# Fitting a nanobody to a lupin S-protein homolog

How does a binder grip a surface where greasy and charged side chains lie side by side? This site on an S-protein homolog from Lupinus luteus mixes leucine, methionine and valine with lysine, arginine and glutamate. Covering the first kind is generally favorable, while burying the second without a partner is costly. All structures and binding outcomes here come from computation, and none has been measured.

The target sequence: MIMVGSSIHTLRFFSLSLLVVSLVTLSDGRSVNIKNYLRNDLLSILCRSEDKHLGMKVLNYERELTLPIEAKISKTSTFTCNMEWNGRIHKLDVFNSERDGKVGKDLKWSIQNDRPCLWNYSTNKYDLCKYSYS

The starting nanobody: QVQLQESGGGLVQAGGSLRLSCAASGSIPSNAIVGWYRQAPGKQRELVAAIEGDGEKNYANSVKGRFTISRDNAANTVYLQMNSLKPEDTAVYYCNVQSYSPRRGYQRYWGQGTQVTVSS

Predicted structure:
């Protein structure tokens, strides 16, 4: 009449097996980090690639978003972020495989009102500022 | 298409409260950010509160602890409860929806705004 014990034990074994399989993921090993340095506090941001988008997020000042770069054979990888502040849209390719494919390190972006700047591992500063929003 | 209409603004004494409502016509995409912006005279429009598609809420530091954003999906309405109001909160408040779809790209919708005036 009571069968709770048998069913519970069976379900636990199956659940552990599925959990172990689902923990296997593939990654490029690099990430893109986007840090909000806007004077106006909040940054609304949507980042996407051809295959997926990461949902819209809101970042307070000095908060950050990290986007893993997945390993792919197809090679045409671009992550584009649409960013909004003060009612205006600003767009940036935060990762582009042609531009960034040989960098070998994580890409770290400072989002500033006038322009974005990339982290310079030689100086440990966000001083690579020859990029612009589009 | 989404059309937004704010209501609930008015004149209130400092320390008082107001509740703003934003009624939407049409469907708000499930992955949209829904938020409240404000613009005081001579200042840029600023986001003060937002709800993300997963329900996470974010507030500007200037309003944290005083303002609460919420949404009622059955009524297709977003609210901003504003407590402990200060004269610095005086502004036109705008409801906003931001969304993305592959076909339409990045879309933004604004209401016409509602005035909030906080007297000392």
């Amino acid at each position: 009449m009571i069968m709770v014990g048998s069913s519970i034990h069976t379900l636990r074994f199956f659940s552990l097996s599925l959990l172990v399989v689902s923990l296997v993921t593939l990654s490029d090993g690099r990430s893109v980090n986007i840090k909000n340095y806007l004077r106006n506090d909040l940054l609304s941001i949507l980042c996407r690639s051809e295959d997926k988008h990461l949902g819209m997020k809101v970042l307070n000042y000095e908060r950050e978003l990290t986007l893993p770069i997945e390993a792919k054979i197809s090679k045409t990888s671009t992550f584009t972020c649409n960013m909004e502040w003060n009612g205006r849209i600003h767009k940036l390719d935060v990762f582009n495989s042609e531009r960034d494919g040989k960098v070998g390190k994580d890409l770290k972006w400072s989002i500033q009102n006038d322009r974005p700047c990339l982290w310079n591992y030689s100086t440990n500063k966000y001083d690579l500022c020859k990029y612009s929003y589009s | 298409q989404v059309q937004l209409q704010e209501s609930g603004g008015g004149l209130v004494q400092a320390g008082g409260s107001l509740r703003l409502s934003c009624a939407a016509s049409g469907s708000i995409p499930s992955n949209a950010i829904v938020g409240w912006y404000r613009q005081a005279p001579g200042k840029q429009r600023e986001l003060v509160a937002a709800i993300e598609g997963d329900g996470e809420k974010n507030y500007a530091n200037s309003v944290k602890g005083r303002f609460t954003i919420s949404r009622d999906n059955a009524a297709n309405t977003v609210y901003l409860q504003m407590n402990s109001l200060k004269p610095e909160d005086t502004a036109v408040y705008y409801c906003n929806v931001q969304s993305y779809s592959p076909r339409r790209g990045y879309q933004r919708y604004w209401g016409q705004g509602t005035q909030v005036t906080v007297s000392s």

Residues are numbered sequentially along each chain, without an antibody numbering scheme. Each variant is built on and compared with the reference, the best design so far.

## CDR3 and CDR1 against the target's strands

Does binding survive S99V intact? No, it is predicted to weaken sharply. In CDR3, Ser99 only grazes the target's Met56, and valine makes no lasting contact. The binder's Ile33 loses the target's Lys57 and its Tyr106 loses Met56, although its Arg108 gains a salt bridge to the target's Glu84. The branched side chain may disturb the loop's shape.

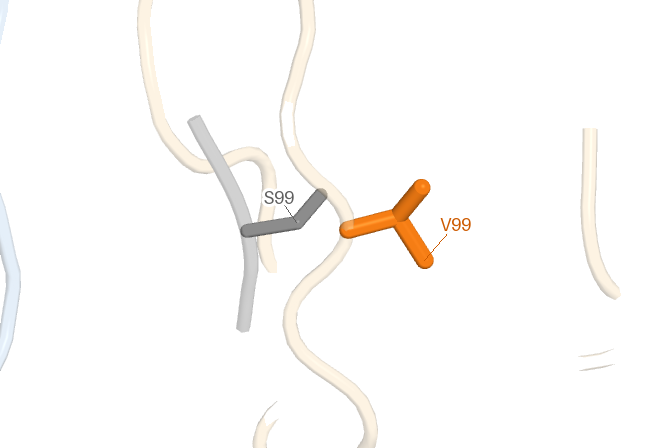
S99V, with the old binder laid onto the new pose, shows the old side chain in gray and the new in orange, with no target residue (blue in the close-ups) near enough to draw. The close-ups each come from a single predicted structure, whose polar contacts are dashed; only those that persist from model to model count as bonds in the text.

Does I33T/Y106F weaken or strengthen the association? It weakens it, in the prediction. Ile33 in CDR1 covers the target's Met56, Lys57 and Val58, whereas threonine keeps only Met56, adding a backbone hydrogen bond. Phe106 in CDR3 touches more of the target than tyrosine does, but the pose shifts, and the framework's Tyr37 and Gln44 lose hydrogen bonds to the target's Glu84 and Asn86. This variant cannot separate the two mutations' effects.

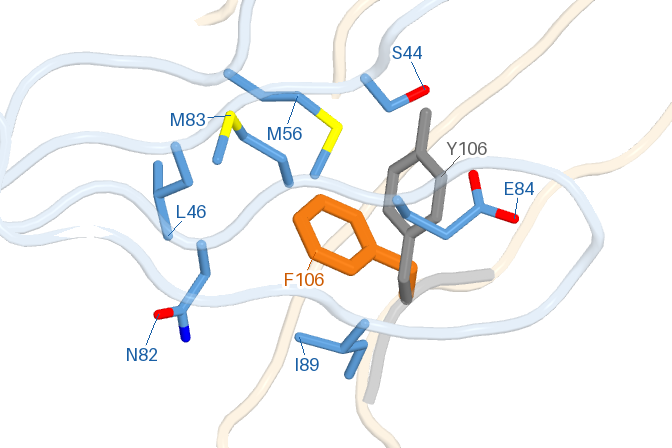
Y106F is shown near the target's Leu46, Met56 and Ile89, with the old binder laid onto the new pose.

Might Y106K be expected to bind more poorly? Yes, much more poorly. The tyrosine ring rests on the target's Met56 and Ile89, and with lysine the binder cannot be placed reliably. A flexible, charged chain is probably a poor cover for these nonpolar residues.

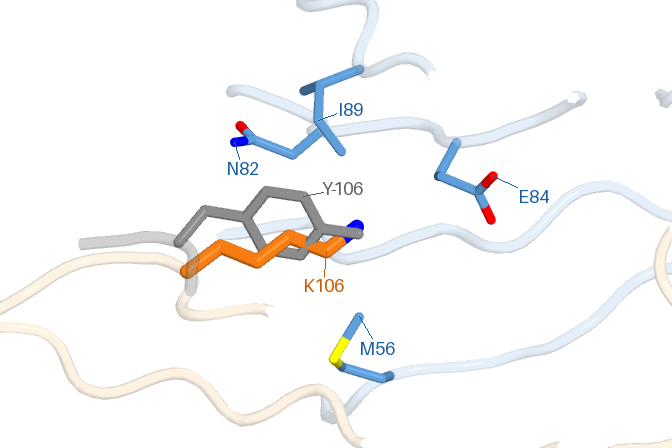
Y106K is shown near the target's Met56 and Ile89, with the variant laid onto the earlier design's pose.

Would R108Q boost affinity? Yes, predicted affinity goes up, and this variant becomes the reference. Arg108 in CDR3 hydrogen-bonds to the backbone of the target's Gly87 and lies against Ile89, while glutamine merely brushes that area. A hydrogen bond to the target's Asn86 passes from the binder's Gln44 to its Arg45 backbone. These contacts do not explain the gain.

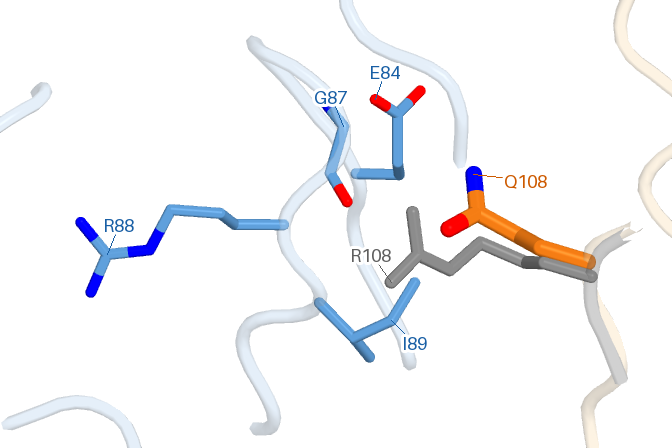
R108Q is shown beside the target's Glu84, Gly87 and Ile89.

## The Lys57 strand and its surroundings

Is E52R predicted to strengthen or weaken binding? Neither; it stays about the same, and the reference stands. Glu52 in CDR2 forms a salt bridge with the target's Lys57 and a hydrogen bond to the Val58 backbone. Arginine puts a like charge beside Lys57, and the binder's Asp54 loses its bridge too. However, packing on Lys57 persists and the binder's Asn58 takes over the backbone bond, which may compensate.

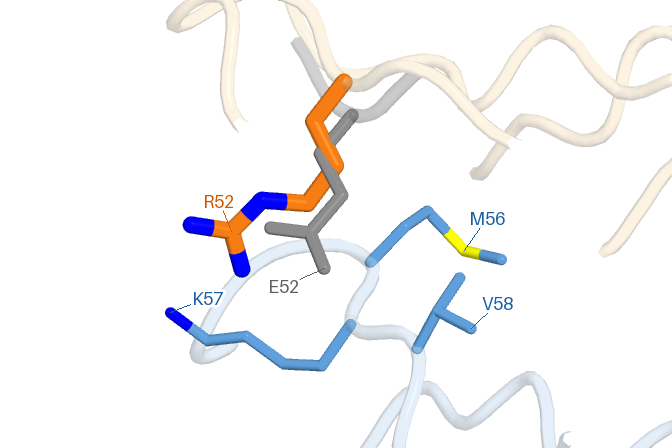
E52R is shown with the target's Met56, Lys57 and Val58.

Does binding survive I33S/D54S intact? No, a large loss is predicted. Ser33 reaches only Met56 of the three target residues that isoleucine covers, and Ser54 gives up the salt bridge to the target's Lys57. Since the previous variant tolerates losing that bridge, the reduced nonpolar cover is the likelier cause, though neither mutation is tested alone.

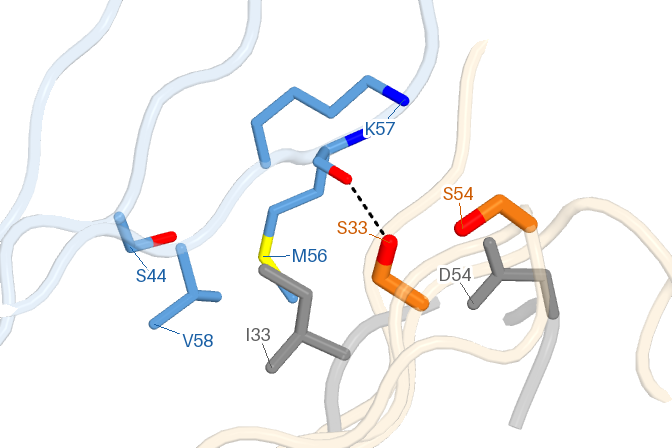
I33S/D54S is shown with the target's Met56, Lys57 and Val58.

## CDR3 around Leu46 and Ile89

Does Y100H weaken or strengthen the association? The modelled association weakens. Like the CDR3 tyrosine it replaces, histidine lies against the target's Leu46, Arg48 and His53, and it even adds a hydrogen bond to Arg48. The contacts offer no clear reason for the loss.

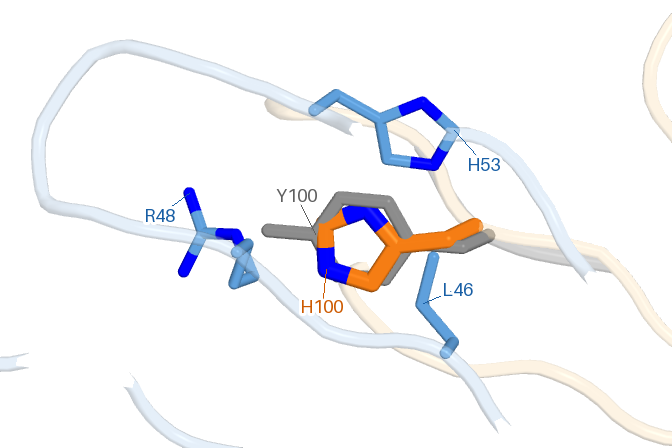
Y100H is shown with the target's Leu46, Arg48 and His53.

Might Y106E be expected to bind more poorly? Yes, far poorer binding is expected. In the reference, Tyr106 covers the target's Met56, Asn82 and Ile89. Glutamate hydrogen-bonds to Asn82 and touches Leu46, but abandons Met56 and Ile89. Polar contact seems a poor trade for the ring's packing.

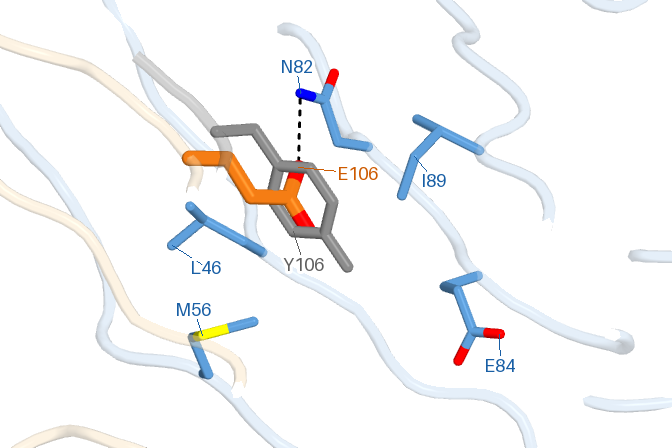
Y106E is shown with the target's Leu46, Met56, Asn82 and Ile89.

Would Y106F on its own boost affinity? No, predicted affinity stays level, so tyrosine remains. Phenylalanine covers the same three target residues, suggesting that the ring matters and the hydroxyl is dispensable. This points to I33T in the earlier I33T/Y106F loss, although the reference has since changed.

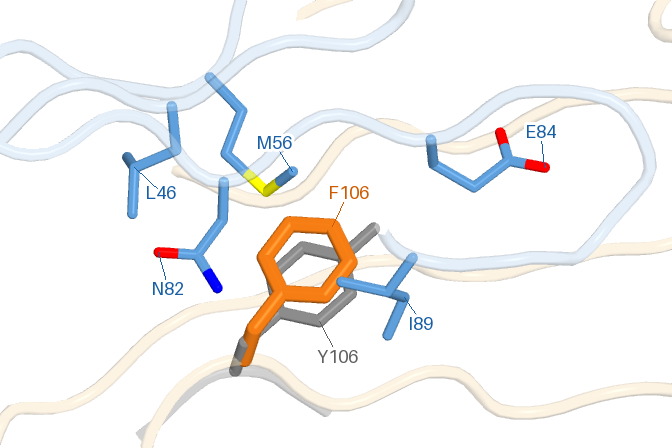
Y106F is shown with the target's Met56, Asn82 and Ile89.

Is Y106R predicted to strengthen or weaken binding? It is predicted to weaken it greatly. Arginine touches the target's Leu46 and forms a salt bridge with Glu84, but gives up the ring's contacts, and the binder's Tyr37 loses Glu84. Three charged replacements have now fared badly, so the patch appears to favor a neutral ring over either charge.

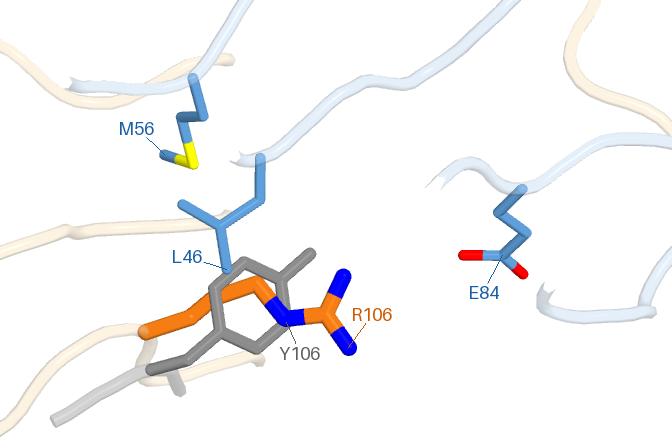
Y106R is shown with the target's Leu46, Met56 and Glu84, with the old binder laid onto the new pose.

Does binding survive N31G/Y100N intact? Yes, and it is predicted to improve, so both mutations enter the reference. Position 31 in CDR1 hardly meets the target before or after. Asn100 keeps the tyrosine's packing on the target's Leu46 and Arg48, and adds hydrogen bonds to Arg48, Asn82 and the Leu46 backbone. The binder's Ile33 and Gln98 also reach Leu46, while its Gln98 and Tyr106 leave Met56. The small amide plausibly allows a closer fit, but the glycine may contribute too.

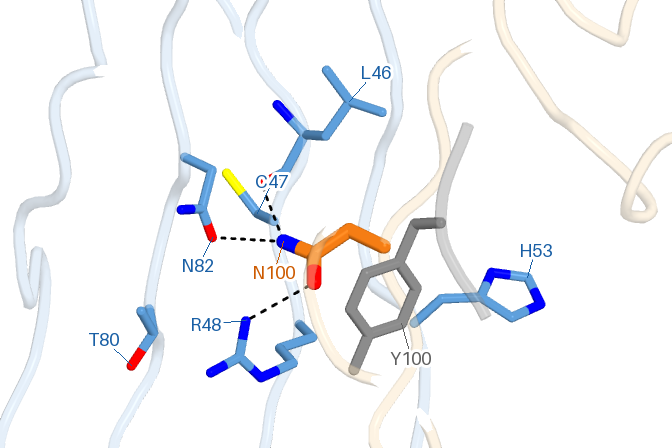
Y100N is shown with the target's Leu46, Arg48, His53 and Asn82.

## The contacts around Val58

Does N58H weaken or strengthen the association? It is computed to weaken it. Asn58 in CDR2 lies against the target's Val58 and hydrogen-bonds to its Asn60. Histidine keeps the packing but loses that bond, although the binder's Tyr59 backbone makes one instead. The binder's Ile33 and Gln98 also leave the target's Leu46, so the larger ring may unsettle the fit.

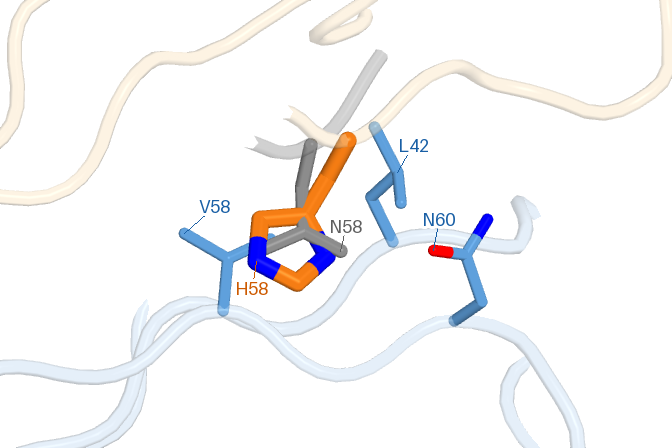
N58H is shown with the target's Leu42, Val58 and Asn60.

Might I33P/E52D be expected to bind more poorly? Yes, by a wide margin. Ile33 now spans the target's Leu46, Met56, Lys57 and Val58, of which proline keeps only Met56. Aspartate, one carbon shorter than glutamate, loses both the Lys57 salt bridge and the Val58 backbone bond. The binder's Asn100 also loses its bond to the Leu46 backbone. Either mutation could be responsible.

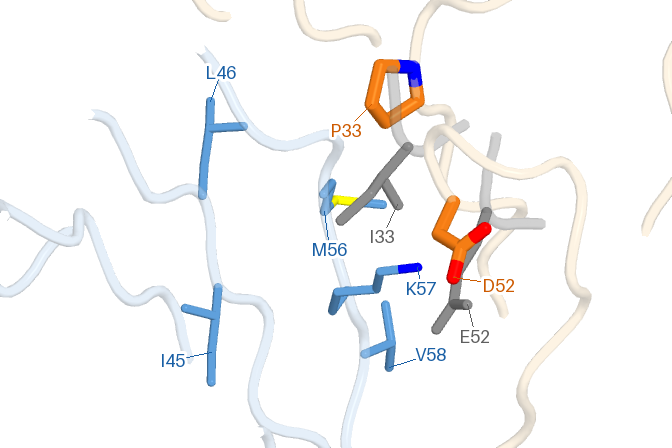
I33P/E52D is shown with the target's Leu46, Met56, Lys57 and Val58.

## CDR3 near Glu84 and Asn82

Would Q108S boost affinity? Yes, predicted affinity rises, making this variant the reference. Glutamine skims the target's Glu84 and Ile89, and serine has no stable contact at all. The binder's Tyr37 lets go of Glu84, while its Ala60 meets the target's Leu42 and its Tyr59 backbone bonds to the target's Asn60. Both shortenings at position 108 help, perhaps by letting the binder settle elsewhere.

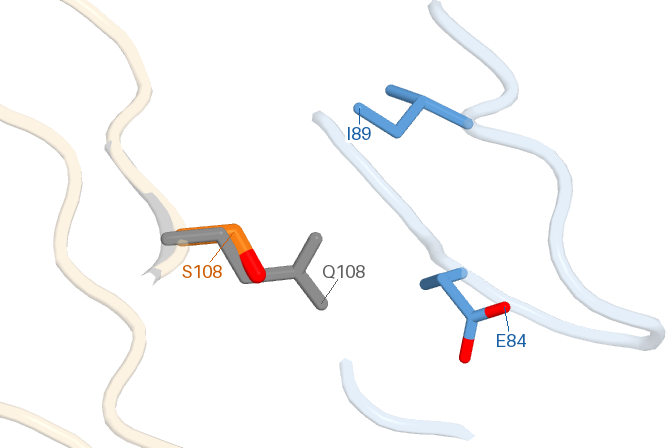
Q108S is shown near the target's Glu84 and Ile89.

Is N100F predicted to strengthen or weaken binding? It is predicted to weaken it severely. Phenylalanine lies against the target's Leu46, Arg48 and His53, but Asn100's hydrogen bonds to those residues and Asn82 are gone. The binder's Ile33 and Gln98 lose Leu46 as well. This single mutation supports the inference that a compact amide suits the spot better than a ring.

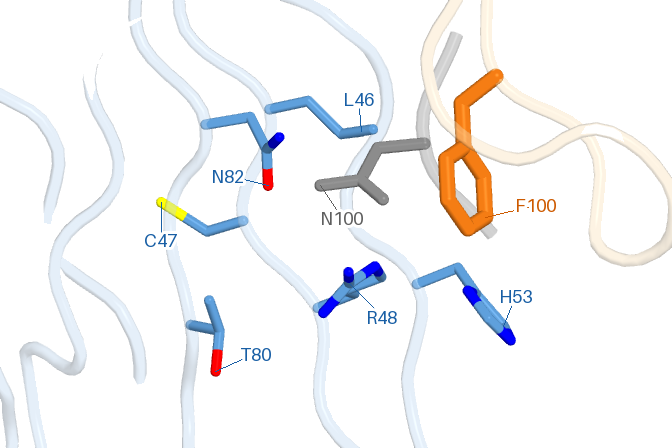
N100F is shown with the target's Leu46, Arg48, His53 and Asn82.

## The whole interface

The best design carries N31G/Y100N/R108S relative to the start. It is predicted to bind far better, with a confidently modelled interface.

Its sequence: QVQLQESGGGLVQAGGSLRLSCAASGSIPSGAIVGWYRQAPGKQRELVAAIEGDGEKNYANSVKGRFTISRDNAANTVYLQMNSLKPEDTAVYYCNVQSNSPRRGYQSYWGQGTQVTVSS

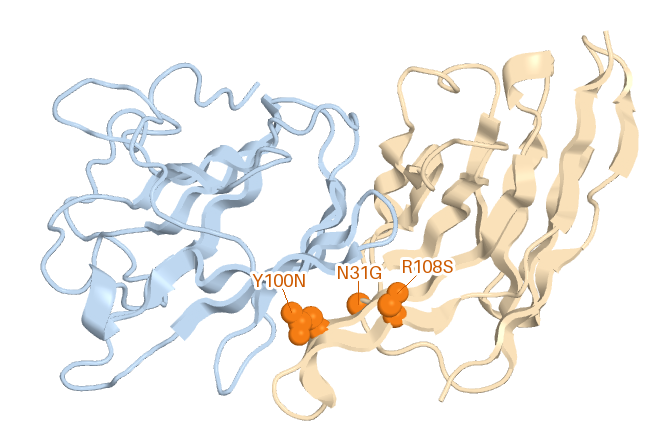
The final complex is shown with the target in pale blue, the binder in pale orange and side chains that differ from the start as orange spheres.

What does this target want from a binder? The predictions favor an aromatic ring at position 106, over the target's Asn82 and Ile89, and asparagine at 100, hydrogen-bonding around the target's Leu46, Arg48 and Asn82. They also favor isoleucine at 33, spanning the target's Leu46 and Met56 through Val58, though its replacements are tested only in pairs. Asparagine is preferred to histidine at binder position 58, and a small serine to glutamine or arginine at 108. The binder's Glu52 and Asp54 pair with the target's Lys57, but those salt bridges appear negotiable.

The predictions argue against charge at 106, rings at 100, valine at 99 and trimming Ile33 together with a CDR2 acid. An added hydrogen bond or salt bridge does not by itself ensure better predicted binding.